Biochemist: The surface this nanobody covers runs along a helix, through a loop and onto the neighbouring strands of a putative bacterial pterin-4-alpha-carbinolamine dehydratase.

The target sequence is MASDTEPLHERHSVKYEPGTSPLSSHEVGQLLEQVDGWTVEDSDGHMRLTKRIKFKGFLPAVDFVTKIAPIAEAEGHHPDLEVGYGYVTVHLFTHAANGLTDNDFILAAKIDRLLTKS

The starting nanobody is QVQLQESGGGLVQPGGSLRLSCAASGFISSNFYLSWVRQAPGEGREWVSYISGADGSTYYADSVKGRFTIARDNVKNTLYLLMDSLKSDDTAVYYCARAWIIILKYGIKLVYLVWGQGTQVTVSS

Where do they meet?

Structural biologist: Binder CDR3 lies against the target helix from Ser25 to Glu33 and the strand from Thr39 to Asp42, while CDR1 reaches Glu33. Numbering is sequential along each chain, not by an antibody scheme. All structures and outcomes here are predicted rather than measured.

Biochemist: The first step combines p.Phe32Tyr, p.Trp100Asp and p.Ile102Leu in the binder. What happens?

Structural biologist: Phe32 touches target Glu33, and Ile102 touches Met47. Trp100 rests against target Ser25, Val28, Gly29, Leu32 and Val40, and hydrogen-bonds to the Ser25 backbone. The variant comes out far behind in the prediction and cannot be reliably placed. A charge on that largely nonpolar patch is the likeliest cause, though the substitutions are not separated. The start remains the running best.

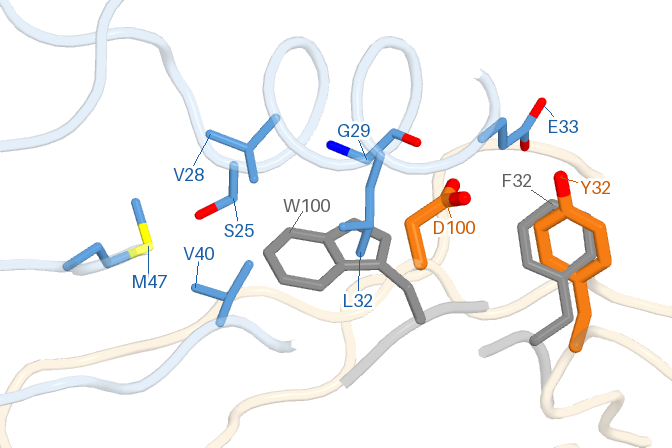
Binder p.Trp100Asp and p.Phe32Tyr laid onto the earlier pose near target Val28, Leu32 and Glu33, with old side chains gray, new ones orange and target residues blue. Throughout, dashed lines are the polar contacts of just the one model drawn; the description keeps to bonds found in a majority of the models.

Biochemist: What about p.Ser29Tyr in CDR1?

Structural biologist: Ser29 has no consistent partner, and predicted affinity stays about level. The tyrosine lies against target Glu33 and hydrogen-bonds to its backbone. However, binder Arg98 stops packing there and Trp100 loses its bond to target Ser25, so gains and losses may cancel. It is not kept.

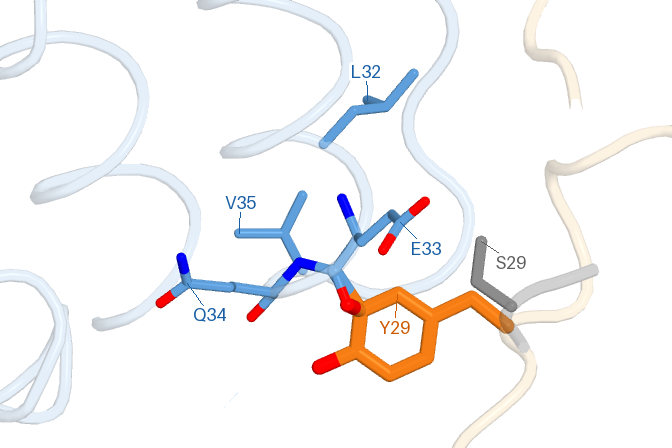
Binder p.Ser29Tyr beside target Leu32, Glu33, Gln34 and Val35.

Biochemist: And p.Ser29Trp, p.Phe32Arg and p.Ile102Leu together?

Structural biologist: Ser29 is free, while Phe32 meets target Glu33 and Ile102 meets Met47. The modelled interface is about as good as before, so the start stays. Arg32 touches target Leu32 and forms a salt bridge with Glu33, Leu102 extends to Val40, Glu41 and Asp42, and Trp29 finds no lasting partner. Packing lost by binder Arg98 and Val111 may offset the additions.

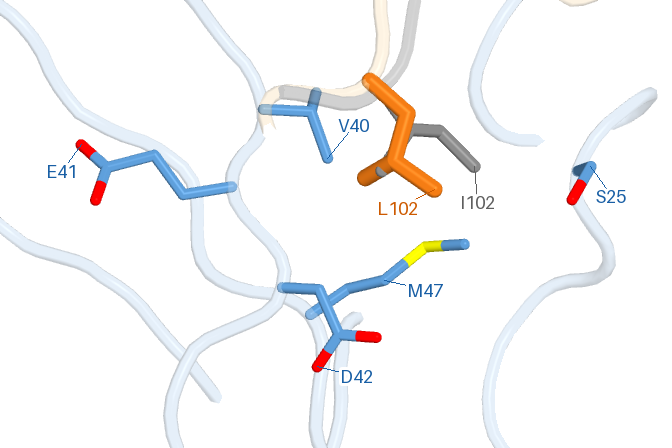
Binder p.Ile102Leu near target Val40, Glu41, Asp42 and Met47.

Biochemist: How does p.Ile103Phe fare in CDR3?

Structural biologist: Ile103 lies against target Thr39 and Glu41, and its backbone hydrogen-bonds to those of Val40 and Asp42. The substitution is expected neither to help nor to hurt, and is dropped. Phenylalanine makes the same contacts, suggesting that backbone pairing matters more here than side-chain size.

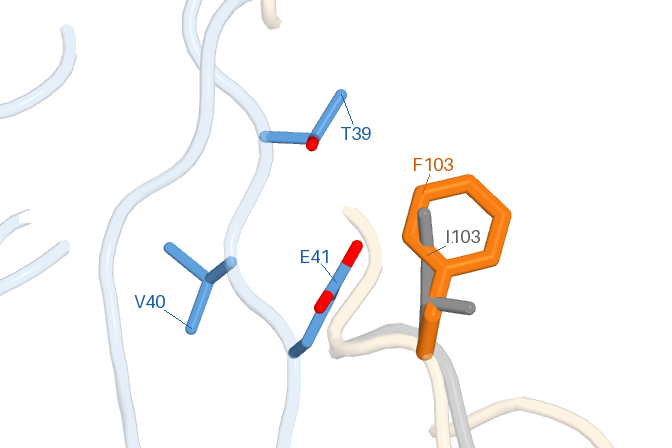
Binder p.Ile103Phe beside target Thr39, Val40 and Glu41.

Biochemist: And p.Ile103Leu at the same position?

Structural biologist: Compared with isoleucine on that strand, it comes out about even in the prediction. Leucine preserves the packing and the backbone bonds, so the position of the side-chain branch seems unimportant. Isoleucine stays.

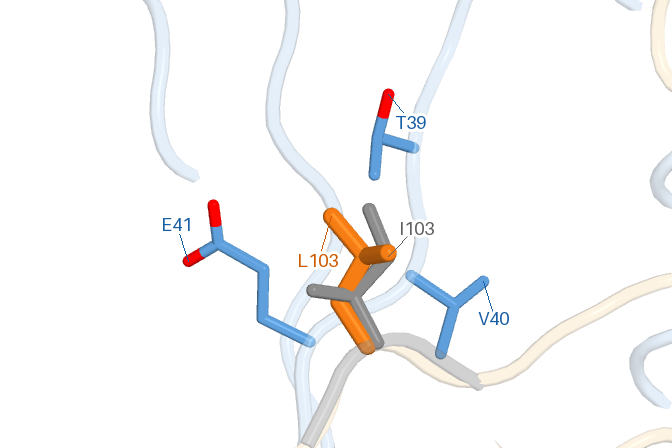
Binder p.Ile103Leu beside target Thr39, Val40 and Glu41.

Biochemist: What does p.Leu113Asp do?

Structural biologist: Leu113, in CDR3, sits against His26 and Gly29 of the target helix. Predicted affinity rises, and this becomes the running best. Aspartate only grazes Gly29, and binder Val111 loses its packing with target Ser25. The contacts don't explain the gain, although a polar residue may suit this edge of the interface.

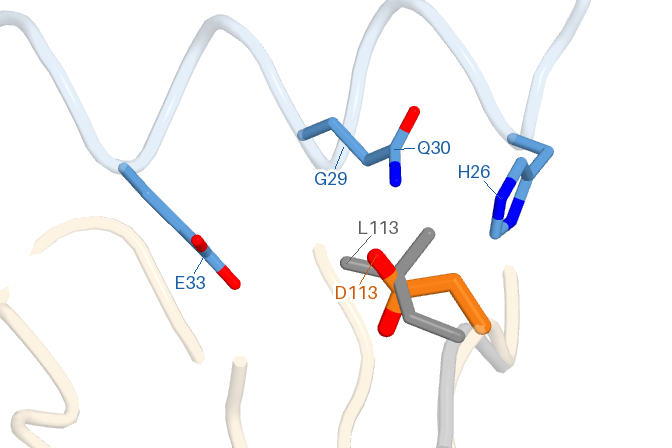
Binder p.Leu113Asp near target His26, Gly29, Gln30 and Glu33.

Biochemist: With Asp113 in place, what follows from p.Ala99Asn?

Structural biologist: Ala99, also in CDR3, has no regular contact with the target. The modelled interface improves, and Asn99 is carried forward. It has no regular contact either, but binder Ser30 gains a hydrogen bond to the target Gly37 backbone, and Ile102 now reaches Val40. The effect is probably indirect, perhaps through the shape of the binding loops.

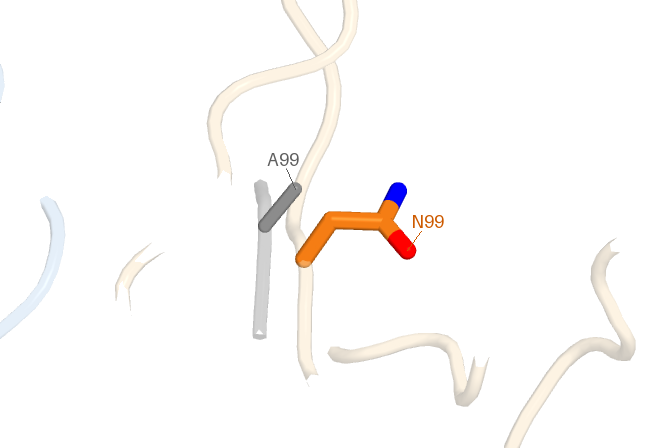
Binder p.Ala99Asn, with no target residue close enough to draw.

Biochemist: The next step joins p.Asn31Val, p.Ile103His and p.Lys105Asn. What do those positions touch?

Structural biologist: In the running best, Asn31 of CDR1 hydrogen-bonds to the target backbone at Leu32, Val35, Gly37 and Trp38, and touches Leu32 and Asp36. Ile103 pairs with the strand, and Lys105 brushes Asp42. The combination is predicted to destabilize the complex and is set aside.

Val31 keeps the packing but loses the hydrogen bonds, His103 preserves the pairing, and Asn105 skims target Asp42 to Asp44. Binder Ser29 gains a bond to the Val35 backbone, while Leu104 loses Asp42. Removing the Asn31 amide is a plausible cause, though it is not isolated.

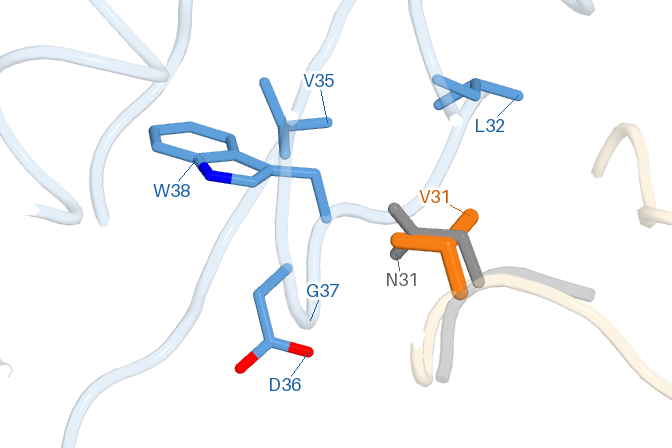
Binder p.Asn31Val near target Leu32 and Val35 to Trp38.

Biochemist: What about p.Leu34Met alone?

Structural biologist: Binder Leu34, at the end of CDR1, makes no sustained target contact. Predicted affinity falls sharply, so leucine stays. The variant has no dependable placement, and direct contacts offer no explanation. This position usually points into the nanobody core, so methionine might disturb the support beneath CDR1.

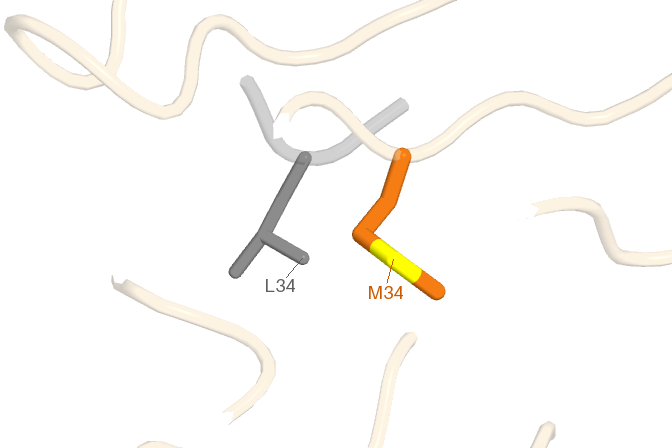
Binder p.Leu34Met, with no target residue near enough to show.

Biochemist: How does p.Ile103Leu behave on the current running best?

Structural biologist: Ile103 still touches target Thr39 and Glu41 and pairs with Val40 and Asp42. Predicted affinity is again essentially unchanged, and the substitution is not kept. Leucine reproduces those contacts, consistent with a tolerant side-chain position.

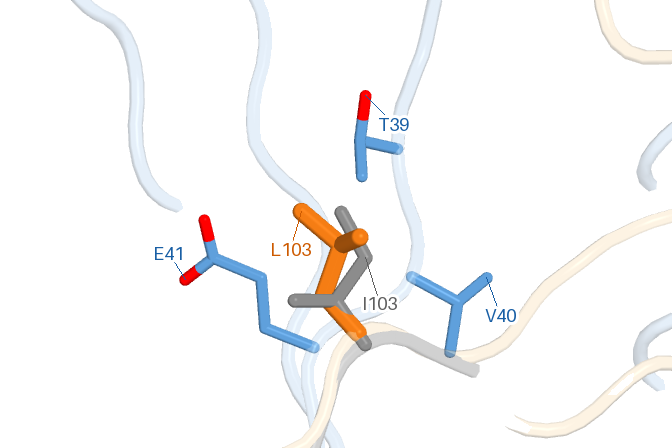
Binder p.Ile103Leu alongside target Thr39, Val40 and Glu41.

Biochemist: What happens with p.Ser30Leu, p.Asn31Trp and p.Arg98Lys?

Structural biologist: Ser30 hydrogen-bonds to target Asp36 and the Gly37 backbone, Asn31 bonds along the loop backbone, and Arg98 lies against Glu33 in a salt bridge. The modelled interface deteriorates greatly, and none is retained.

Leu30 loses contact. Trp31 touches target Asp36 and Gly37 and bonds to Asp36, but the backbone network is gone. Lys98 keeps only the salt bridge, and binder Phe32 picks up Gly29. The loop probably suits small polar partners, although the blame cannot be apportioned.

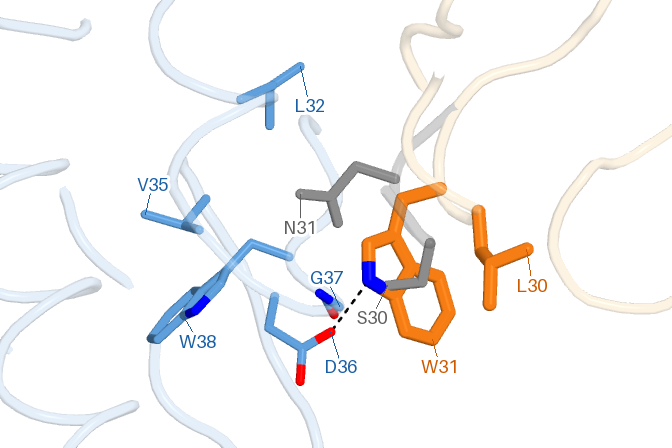
Binder p.Asn31Trp and p.Ser30Leu near target Leu32 and Val35 to Trp38.

Biochemist: And p.Phe32Asn, p.Trp100Asn and p.Ile103Lys?

Structural biologist: Phe32 now covers target Leu32 and Glu33, Trp100 spans the helix and Val40, and Ile103 follows the strand. This set is expected to hurt badly and is discarded. No convincing binding arrangement emerges. As in the first step, Trp100 gives way to a small polar residue, which suggests that its broad nonpolar face matters, though other positions change both times.

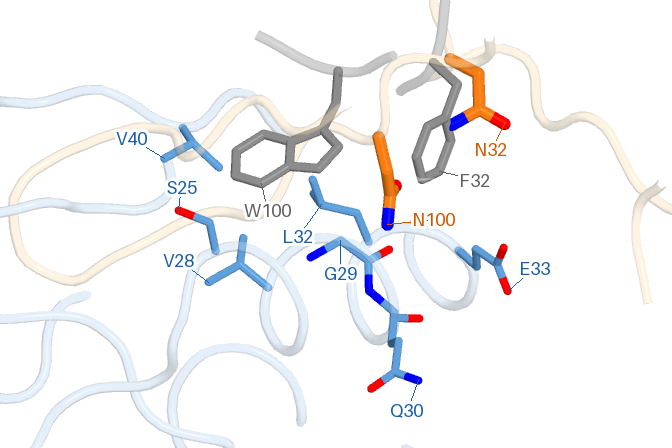
Binder p.Trp100Asn and p.Phe32Asn laid onto the earlier pose near target Val28, Leu32, Glu33 and Val40.

Biochemist: How do p.Ser29Phe, p.Ser30Asp and p.Leu104Thr fare?

Structural biologist: Ser29 lightly brushes target Leu32, Glu33 and Val35, Ser30 bonds to Asp36 and Gly37, and Leu104 rests on Asp42. The variant comes out far behind in the prediction, leaving the running best unchanged. The binder shifts, and although Thr104 still meets Asp42, neither Phe29 nor Asp30 holds a contact. Repulsion between Asp30 and target Asp36 may contribute.

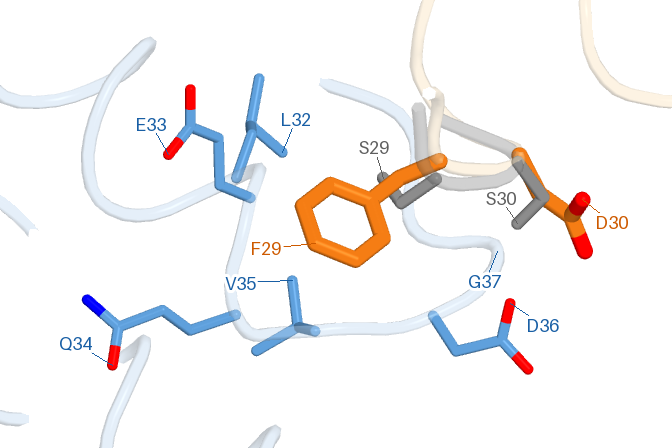
Binder p.Ser30Asp and p.Ser29Phe beside target Leu32 to Gly37.

Biochemist: What of p.Ser29Tyr, p.Lys109Glu and p.Tyr112Phe?

Structural biologist: Ser29 has only those glancing contacts, and Lys109 and Tyr112 in CDR3 have no steady ones. The set is predicted to stabilize the complex, and all three enter the running best. Tyr29 settles against target Glu33, while binder Leu104 loses its packing with Asp42. Tyrosine alone is neutral on the starting design, so the gain could come from the other substitutions, the changed background or their combination.

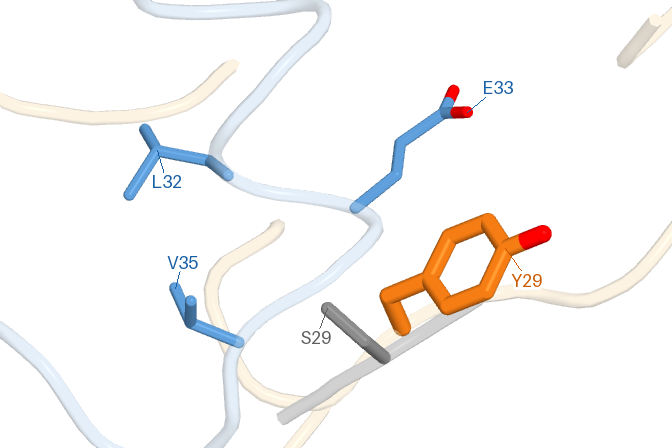
Binder p.Ser29Tyr near target Leu32, Glu33 and Val35.

Biochemist: What does p.Ile103Pro do?

Structural biologist: Ile103 touches target Glu41 and retains its backbone bonds with Val40 and Asp42. Predicted affinity falls steeply, with no trustworthy pose, so isoleucine stays. Proline lacks a backbone amide hydrogen and constrains the chain, so it probably breaks the pairing that phenylalanine, leucine and histidine all preserve.

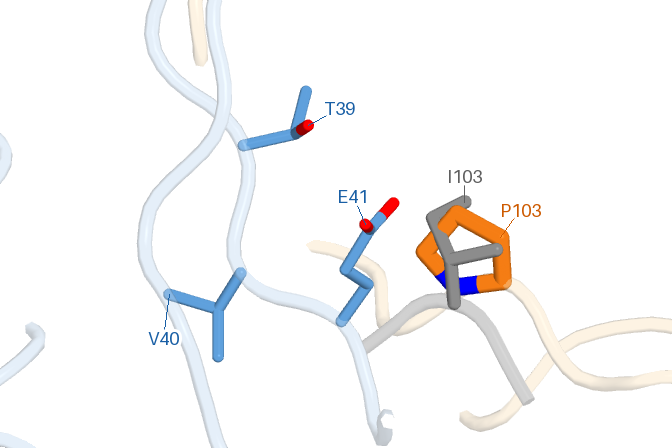
Binder p.Ile103Pro beside target Thr39, Val40 and Glu41.

Biochemist: And p.Val111Asp in CDR3?

Structural biologist: Val111 only just reaches target Ser25. The modelled interface deteriorates, and valine is retained. Aspartate does form a hydrogen bond to Ser25, but that may not repay the cost of drawing a charged group partly out of water.

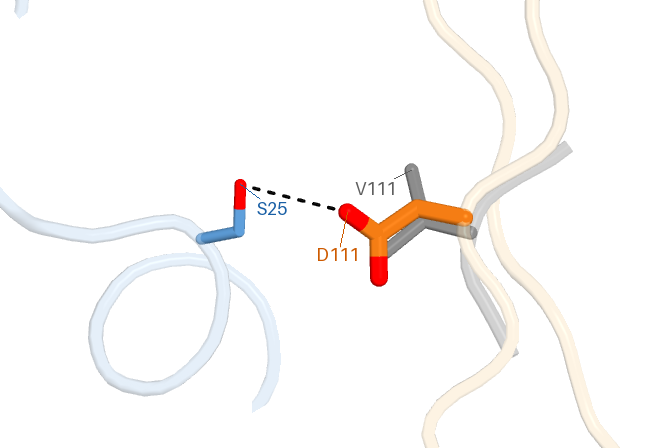
Binder p.Val111Asp beside target Ser25.

Biochemist: What about p.Asn31Tyr by itself?

Structural biologist: Asn31 touches target Leu32 and bonds to the backbone of Leu32, Val35, Gly37 and Trp38. The substitution is predicted to destabilize the complex severely and is not kept. Tyrosine makes no lasting contact, and binder Ser30 also loses its bonds to Asp36 and Gly37. This step isolates position 31. Together with the valine and tryptophan variants, it suggests that the loop needs a compact amide that can both donate and accept hydrogen bonds.

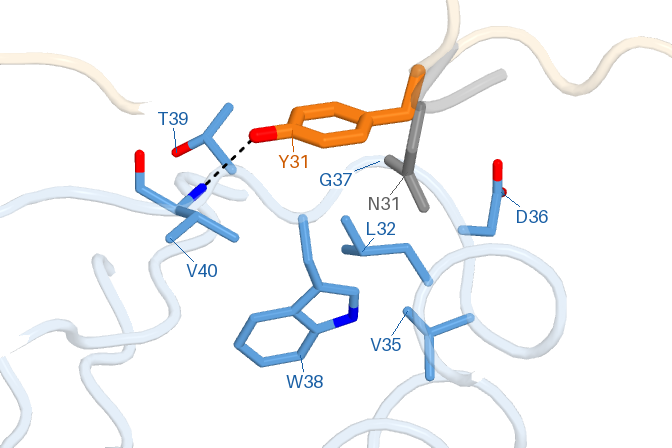
Binder p.Asn31Tyr near target Leu32 and Val35 to Val40.

Biochemist: Which design is best overall?

Structural biologist: The one carrying p.Ser29Tyr, p.Ala99Asn, p.Lys109Glu, p.Tyr112Phe and p.Leu113Asp. It comes out far ahead of the start in the prediction, with moderate confidence in its interface.

Its sequence is QVQLQESGGGLVQPGGSLRLSCAASGFIYSNFYLSWVRQAPGEGREWVSYISGADGSTYYADSVKGRFTIARDNVKNTLYLLMDSLKSDDTAVYYCARNWIIILKYGIELVFDVWGQGTQVTVSS

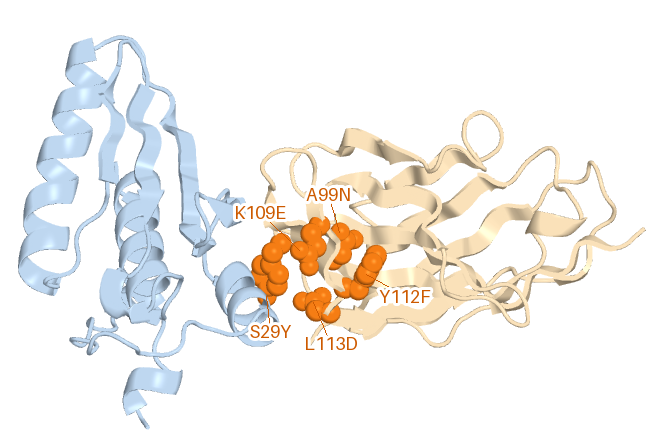
The whole final complex, with the target pale blue, the binder pale orange and side chains that differ from the start as orange spheres.

Biochemist: So what does this target want from a binder?

Structural biologist: The predictions favor small polar side chains against the target loop: binder Asn31 for the backbone, and Ser30 for Asp36 and Gly37. Along the helix, they favor the large aromatic Trp100 over the nonpolar patch, with Tyr29, Phe32 and a positive Arg98 around target Glu33. At the strands, a hydrophobic binder residue 102 covers Val40 and Met47, while 103 accepts several side chains provided its backbone can pair. Asn99 and Asp113 are also favored despite little direct contact.

They disfavor proline at binder position 103, bulky rings at 31, methionine at 34 and aspartate at 111. On the weaker evidence of combined substitutions, they also argue against small polar residues at 100 and leucine or aspartate at 30.